# Variants of a minibinder against an organic hydroperoxide resistance regulator

The target was the organic hydroperoxide resistance transcriptional regulator from Exiguobacterium.

Target sequence: MKSSLTLEHQICFQLYTASKELTRLYRPILSPLNLTYSQYLVMLVLWEEDGIDMKQLGERLTLDSGTLSPLVKRLMQIDYVEKVRATDDERRVLLTLTESGRTLREQAEEVPLKVSGMLNIDEATYVDYMKVLIDIKSRLKAFGEQQG

Starting binder sequence: SEEDEDPYERFERRYDEASDRMRRRGSRNREAARRDLADLLELMREGGGTDREEFLEDLIAEFEDEPIIVAVLREALAQ

All structures and outcomes described here were computed, not measured.

## 1. Binder Tyr8

With arginine in place of Tyr8, the variant scored below the starting design, which remained the template. The tyrosine, on the binder's first helix, had rested against target Met54, Lys55, Gly58, Asp64, Ser65 and Leu68 and hydrogen-bonded to the Leu63 backbone. The variant could not be placed reliably, but a flexible cation probably suited this partly nonpolar patch less than a ring did.

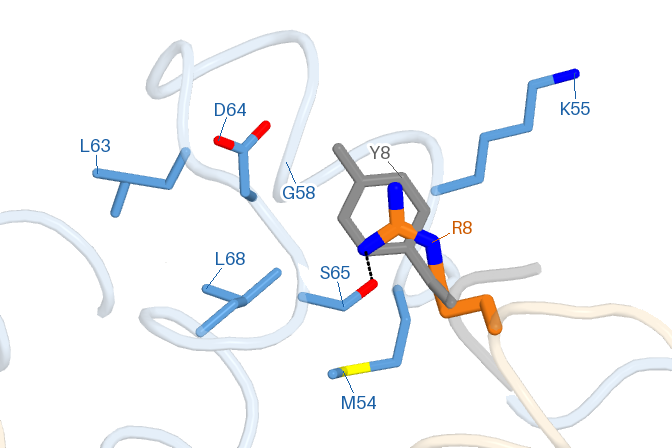
Arginine (orange) in place of Tyr8 (gray), with target residues in blue, including Met54, Lys55 and Leu68. Dashes in these pictures mark polar contacts in a single prediction; the text follows the consensus of the predictions, so the two can differ.

## 2. Binder Gly48

Computed binding went down with aspartate in place of Gly48. This loop glycine had only grazed target Asp64. No dependable pose emerged, so repulsion between the two carboxylates was only a possible explanation.

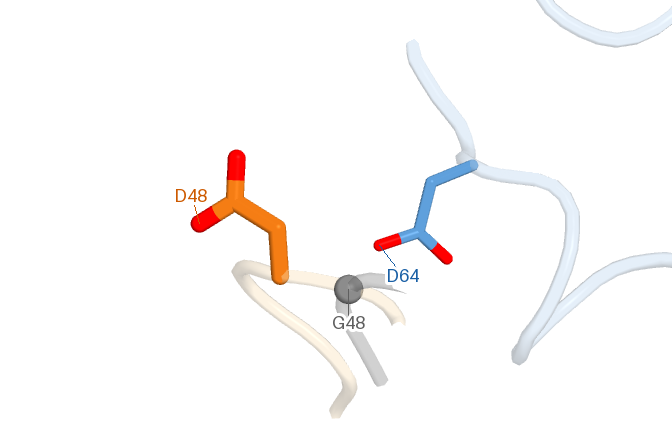
Aspartate in place of Gly48, with target Asp64.

## 3. Binder Gly48

Tyrosine in place of Gly48 also scored below the template, again with an uncertain pose. Since both a charged and a neutral side chain fared poorly, the loop may have needed glycine's small size or backbone freedom.

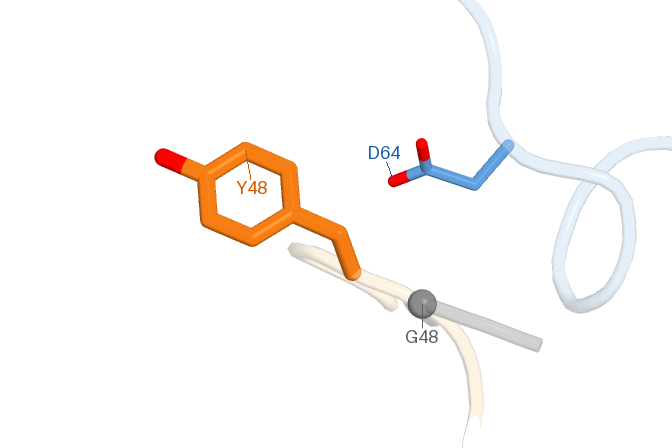
Tyrosine in place of Gly48, laid onto the template's pose, with target Asp64.

## 4. Binder Asp58 and Glu62

With glutamate in place of Asp58 and tyrosine in place of Glu62, computed binding went up sharply. Both positions lay on the third helix. Asp58 had scarcely reached target Gln39, Pro70 and Leu71, whereas glutamate, one methylene longer, hydrogen-bonded to target Thr36 and Gln39 and packed against Gln39 and Leu71.

Tyr62 gave up a salt bridge to target Lys73 but still lay against it, and added packing on target Gln77 while keeping a backbone hydrogen bond there. This comparison could not divide the credit, and both replacements were carried forward in the new template.

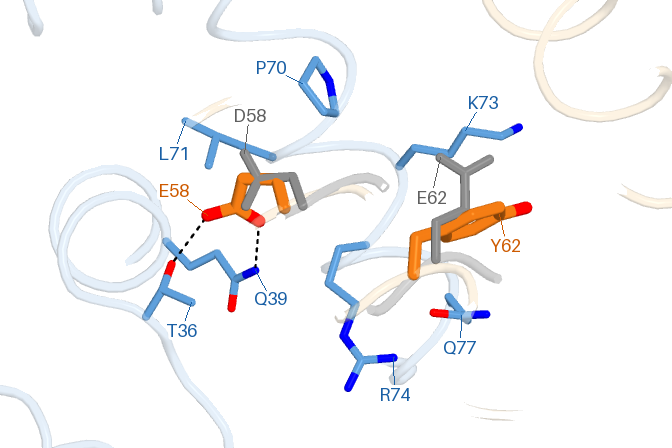
Glutamate in place of Asp58 and tyrosine in place of Glu62, with target Thr36, Gln39, Leu71, Lys73 and Gln77.

## 5. Binder Glu12 and Tyr15

Methionine in place of Glu12 and isoleucine in place of Tyr15 left computed binding about level, and the template was kept. Met12 touched target Ser65 and Ser69 but lacked glutamate's hydrogen bond to Ser69 and salt bridge to target Lys83. Ile15 still met Ser69 but exchanged target Pro70 and Lys73 for Gly66. New hydrogen bonds from binder Asp16 and Ser19 may have offset the losses.

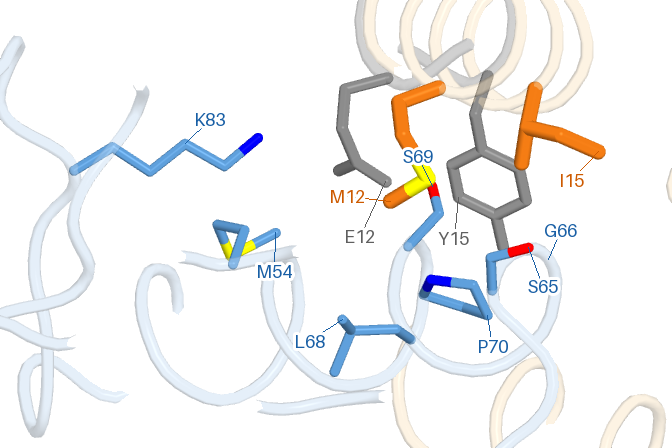
Methionine in place of Glu12 and isoleucine in place of Tyr15, with target Ser65, Gly66, Ser69 and Lys83.

## 6. Binder Phe55

Valine in place of Phe55 scored far below the template. The ring had reached from the third helix to target Pro70, while valine made no lasting contact. It was probably too short to cover the proline's nonpolar surface.

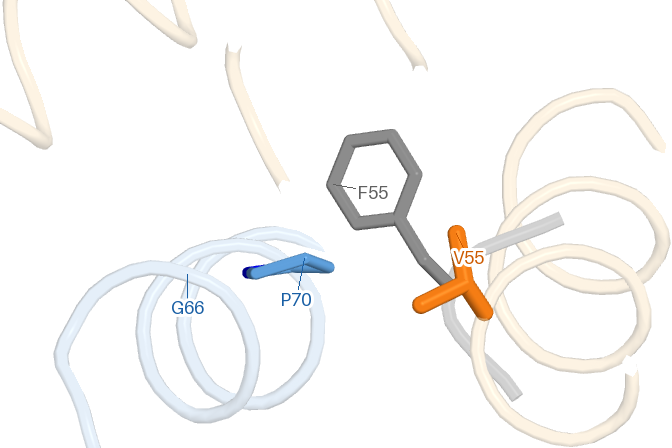
Valine in place of Phe55, with target Gly66 and Pro70.

## 7. Binder Asp16

With threonine in place of Asp16, computed binding went down steeply. The first-helix aspartate had formed a salt bridge with target Lys73, which neutral threonine merely brushed, and binder Ser19 also lost contact with that lysine. The charge pair therefore appeared important in this template.

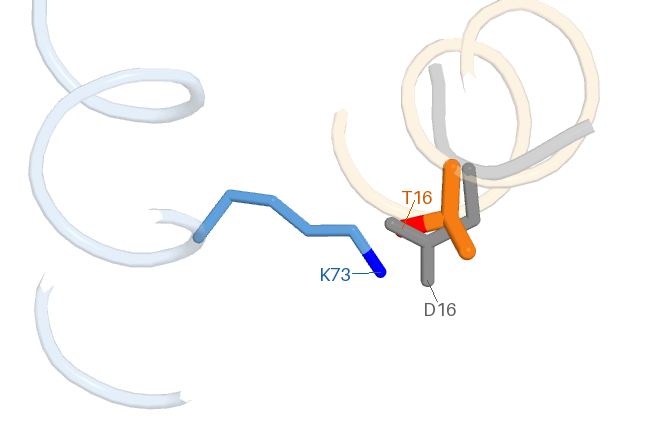
Threonine in place of Asp16, with target Lys73.

## 8. Binder Glu9

The variant with proline in place of Glu9 scored far below the template. Glutamate had leaned on target Val93, but proline held no persistent contact. Lacking a backbone amide hydrogen, proline may also have distorted the first helix, consistent with the packing lost by binder Glu12 and Ser19.

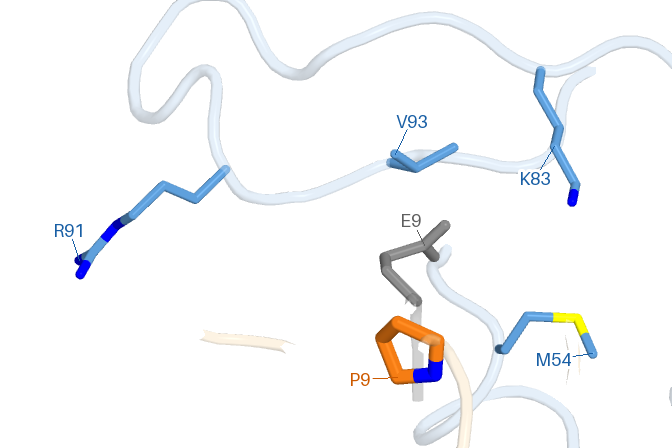
Proline in place of Glu9, with target Met54, Lys83, Arg91 and Val93.

## 9. Binder Asp20 and Tyr62

Threonine in place of Asp20, together with glutamine in place of Tyr62, sent computed binding far down. Position 20 lost a marginal contact with target Lys73. Gln62 kept the backbone hydrogen bond to target Gln77 but no longer packed against it. Losing the broad ring may have mattered, although neither replacement was tested alone.

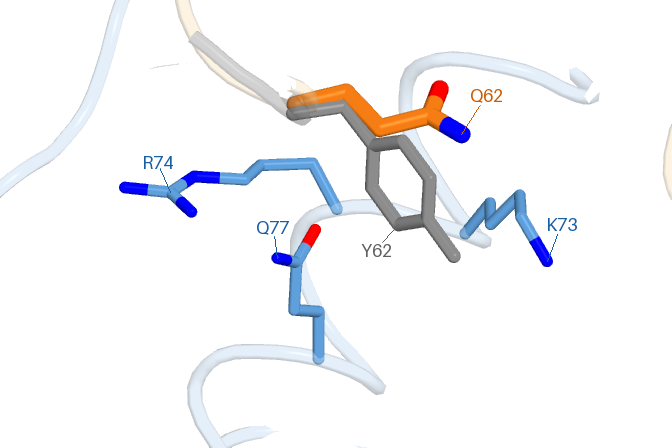
Glutamine in place of Tyr62, with target Lys73, Arg74 and Gln77.

## 10. Binder Tyr15 and Gly49

With serine in place of Tyr15 and aspartate in place of Gly49, the variant scored far below the template. Tyr15 had covered target Ser69, Pro70 and Lys73, and the loop glycine had made a backbone hydrogen bond to target Asp64. Lost packing or repulsion from Asp64 could have been responsible, but the pose was too uncertain to tell.

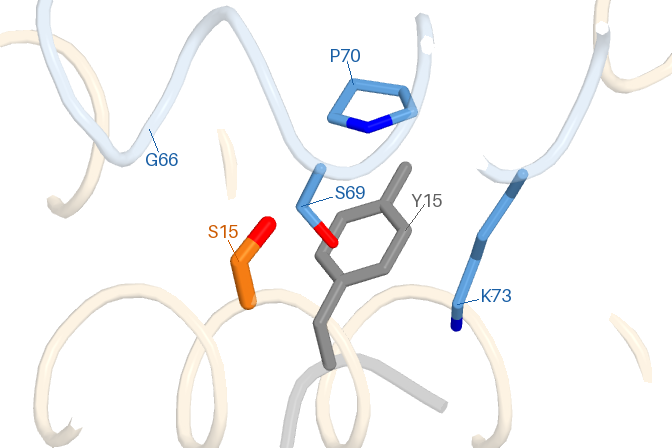
Serine in place of Tyr15, with target Ser69, Pro70 and Lys73.

## 11. Binder Tyr8 and Ala61

Aspartate in place of Tyr8 and glutamate in place of Ala61 brought computed binding down sharply. Tyr8 had lain against target Met54 and Lys55, and Ala61 against target Arg74. The binder now adopted a different pose, with Asp8 salt-bridged to Arg74 and Glu61 just reaching target Ser65. One or both new charges presumably disfavored the original arrangement.

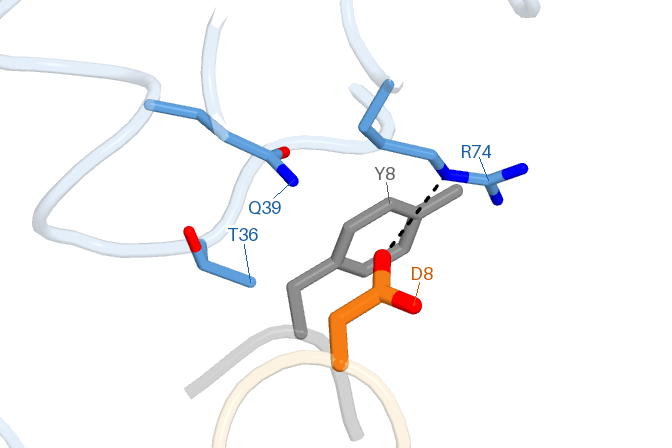
Aspartate in place of Tyr8, with the template binder laid onto the new pose beside target Thr36, Gln39 and Arg74.

## 12. Binder Glu9 and Glu58

A variant carrying arginine in place of Glu9 and tryptophan in place of Glu58 scored far below the template. It gave no trustworthy pose. The bulky indole probably could not reproduce glutamate's hydrogen bonds to target Thr36 and Gln39, though the charge reversal beside target Val93 may also have contributed.

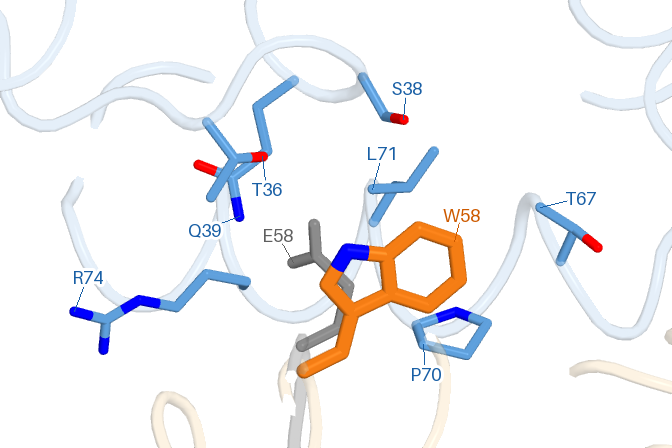
Tryptophan in place of Glu58, with target Thr36, Gln39 and Leu71.

## 13. Binder Phe11 and Asp20

With valine in place of Phe11 and threonine in place of Asp20, computed binding went far down. The first-helix phenylalanine had spanned target Ser65 and Gly66, but valine reached only Ser65, and Thr20 had no stable contact. A flat ring plausibly fitted better over the glycine, but Thr20, shared with variant 9, could also have explained the decline.

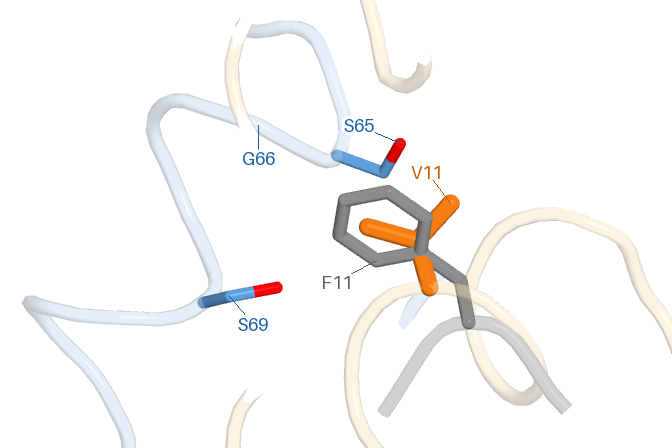
Valine in place of Phe11, with target Ser65, Gly66 and Ser69.

## 14. Binder Phe11 and Glu64

Asparagine in place of Phe11, combined with arginine in place of Glu64, scored far below the template. The complex could not be modelled with confidence. One replacement removed the ring over target Ser65 and Gly66, and the other put a positive charge where a loop glutamate had paired with target Arg74. Either could have been costly.

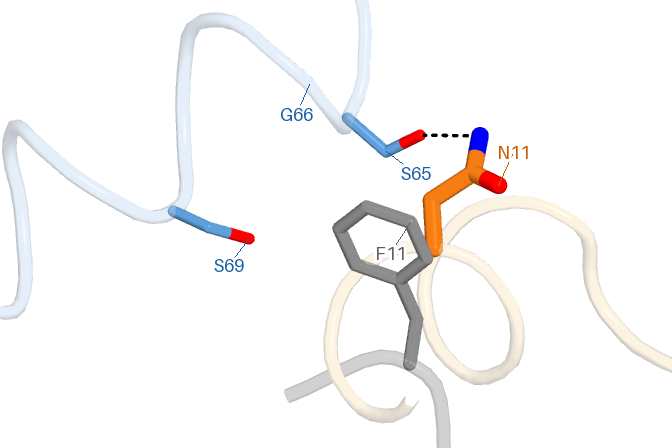
Asparagine in place of Phe11, with target Ser65, Gly66 and Ser69.

## 15. Binder Gly47

With tryptophan in place of Gly47, computed binding went down steeply. This second-helix glycine had hydrogen-bonded, backbone to backbone, with target Ser65 and Gly66. No reliable pose was obtained, but so close an approach probably left no room for a large side chain.

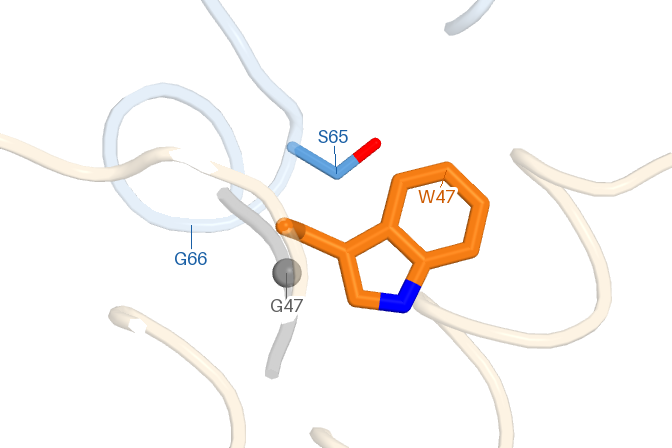
Tryptophan in place of Gly47, with target Ser65 and Gly66.

## 16. Binder Glu58

Serine in place of Glu58 scored far below the template. The hydrogen bonds to target Thr36 and Gln39 disappeared, leaving only glancing contact with target Pro70 and Leu71. Like the original aspartate, serine seemed too short to reach the polar partners.

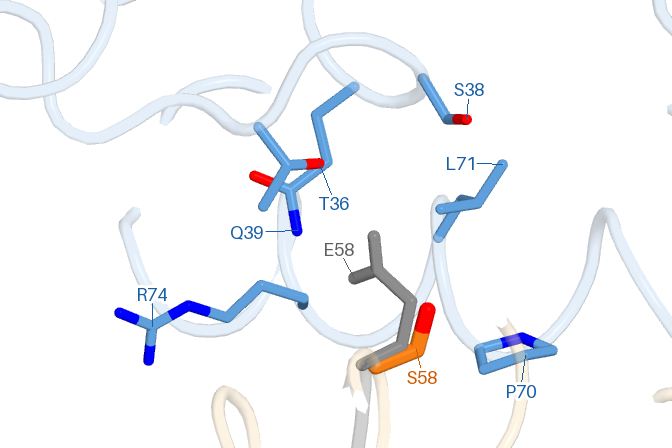
Serine in place of Glu58, with target Thr36, Gln39, Pro70 and Leu71.

## 17. Binder Glu12

With phenylalanine in place of Glu12, computed binding went up, and the variant became the template. The hydrogen bond to target Ser69 and the salt bridge to target Lys83 were lost from this position, but the ring packed against target Met54, Ser69, Val72, Lys73 and Lys83. Broader nonpolar contact apparently outweighed the polar losses. Methionine in variant 5 had not reached as widely.

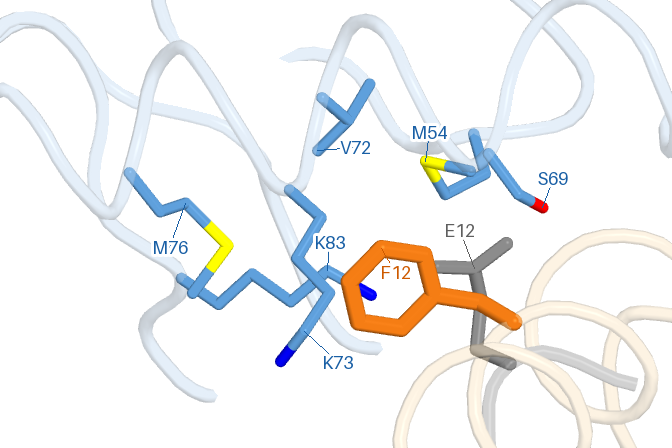
Phenylalanine in place of Glu12, with target Met54, Ser69, Val72, Lys73 and Lys83.

## 18. Binder Glu58

Histidine in place of Glu58 scored below the new template and was not retained. It still rested on target Leu71 but made neither hydrogen bond to target Thr36 or Gln39, suggesting that packing alone did not substitute for a well-placed carboxylate.

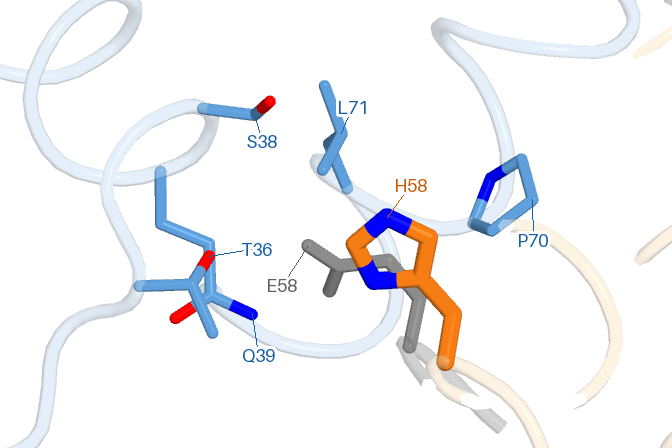
Histidine in place of Glu58, with target Thr36, Gln39 and Leu71.

## Final design and predicted preferences

Variant 17 ranked highest, scoring far above the start with a confidently predicted interface. It carried phenylalanine in place of Glu12, glutamate in place of Asp58 and tyrosine in place of Glu62.

Final binder sequence: SEEDEDPYERFFRRYDEASDRMRRRGSRNREAARRDLADLLELMREGGGTDREEFLEELIAYFEDEPIIVAVLREALAQ

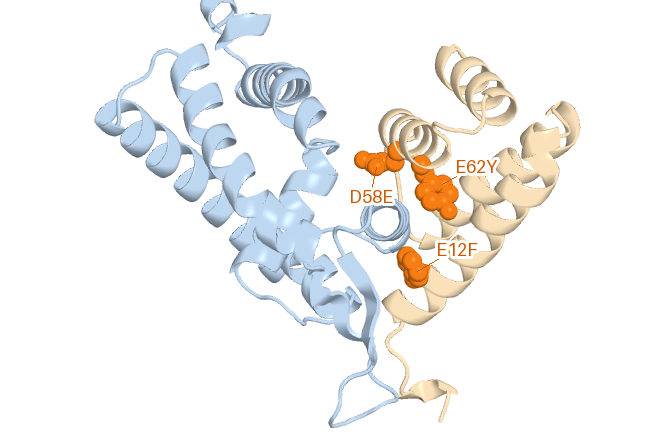
The final complex, with the target pale blue, the binder pale orange and the side chains that differ from the start as orange spheres.

The predictions favored an aromatic face on the binder's first helix, with Tyr8 and Phe12 around target Met54, and Phe55 from the third helix over target Pro70. Binder Phe11, Tyr15 and Tyr62 added packing, but were changed only alongside other positions, and isoleucine was tolerated at 15 when paired with Met12. Acidic side chains were preferred where they reached a partner: binder Glu58 at target Thr36 and Gln39, binder Asp16 at target Lys73 and, less certainly, binder Glu64 at target Arg74. Glycine was favored at binder positions 47 and 48, close to target Asp64, Ser65 and Gly66.

The predictions argued against bulk at those glycines, proline at position 9, charge at 8, a small side chain at 55, and shorter or aromatic substitutes for Glu58.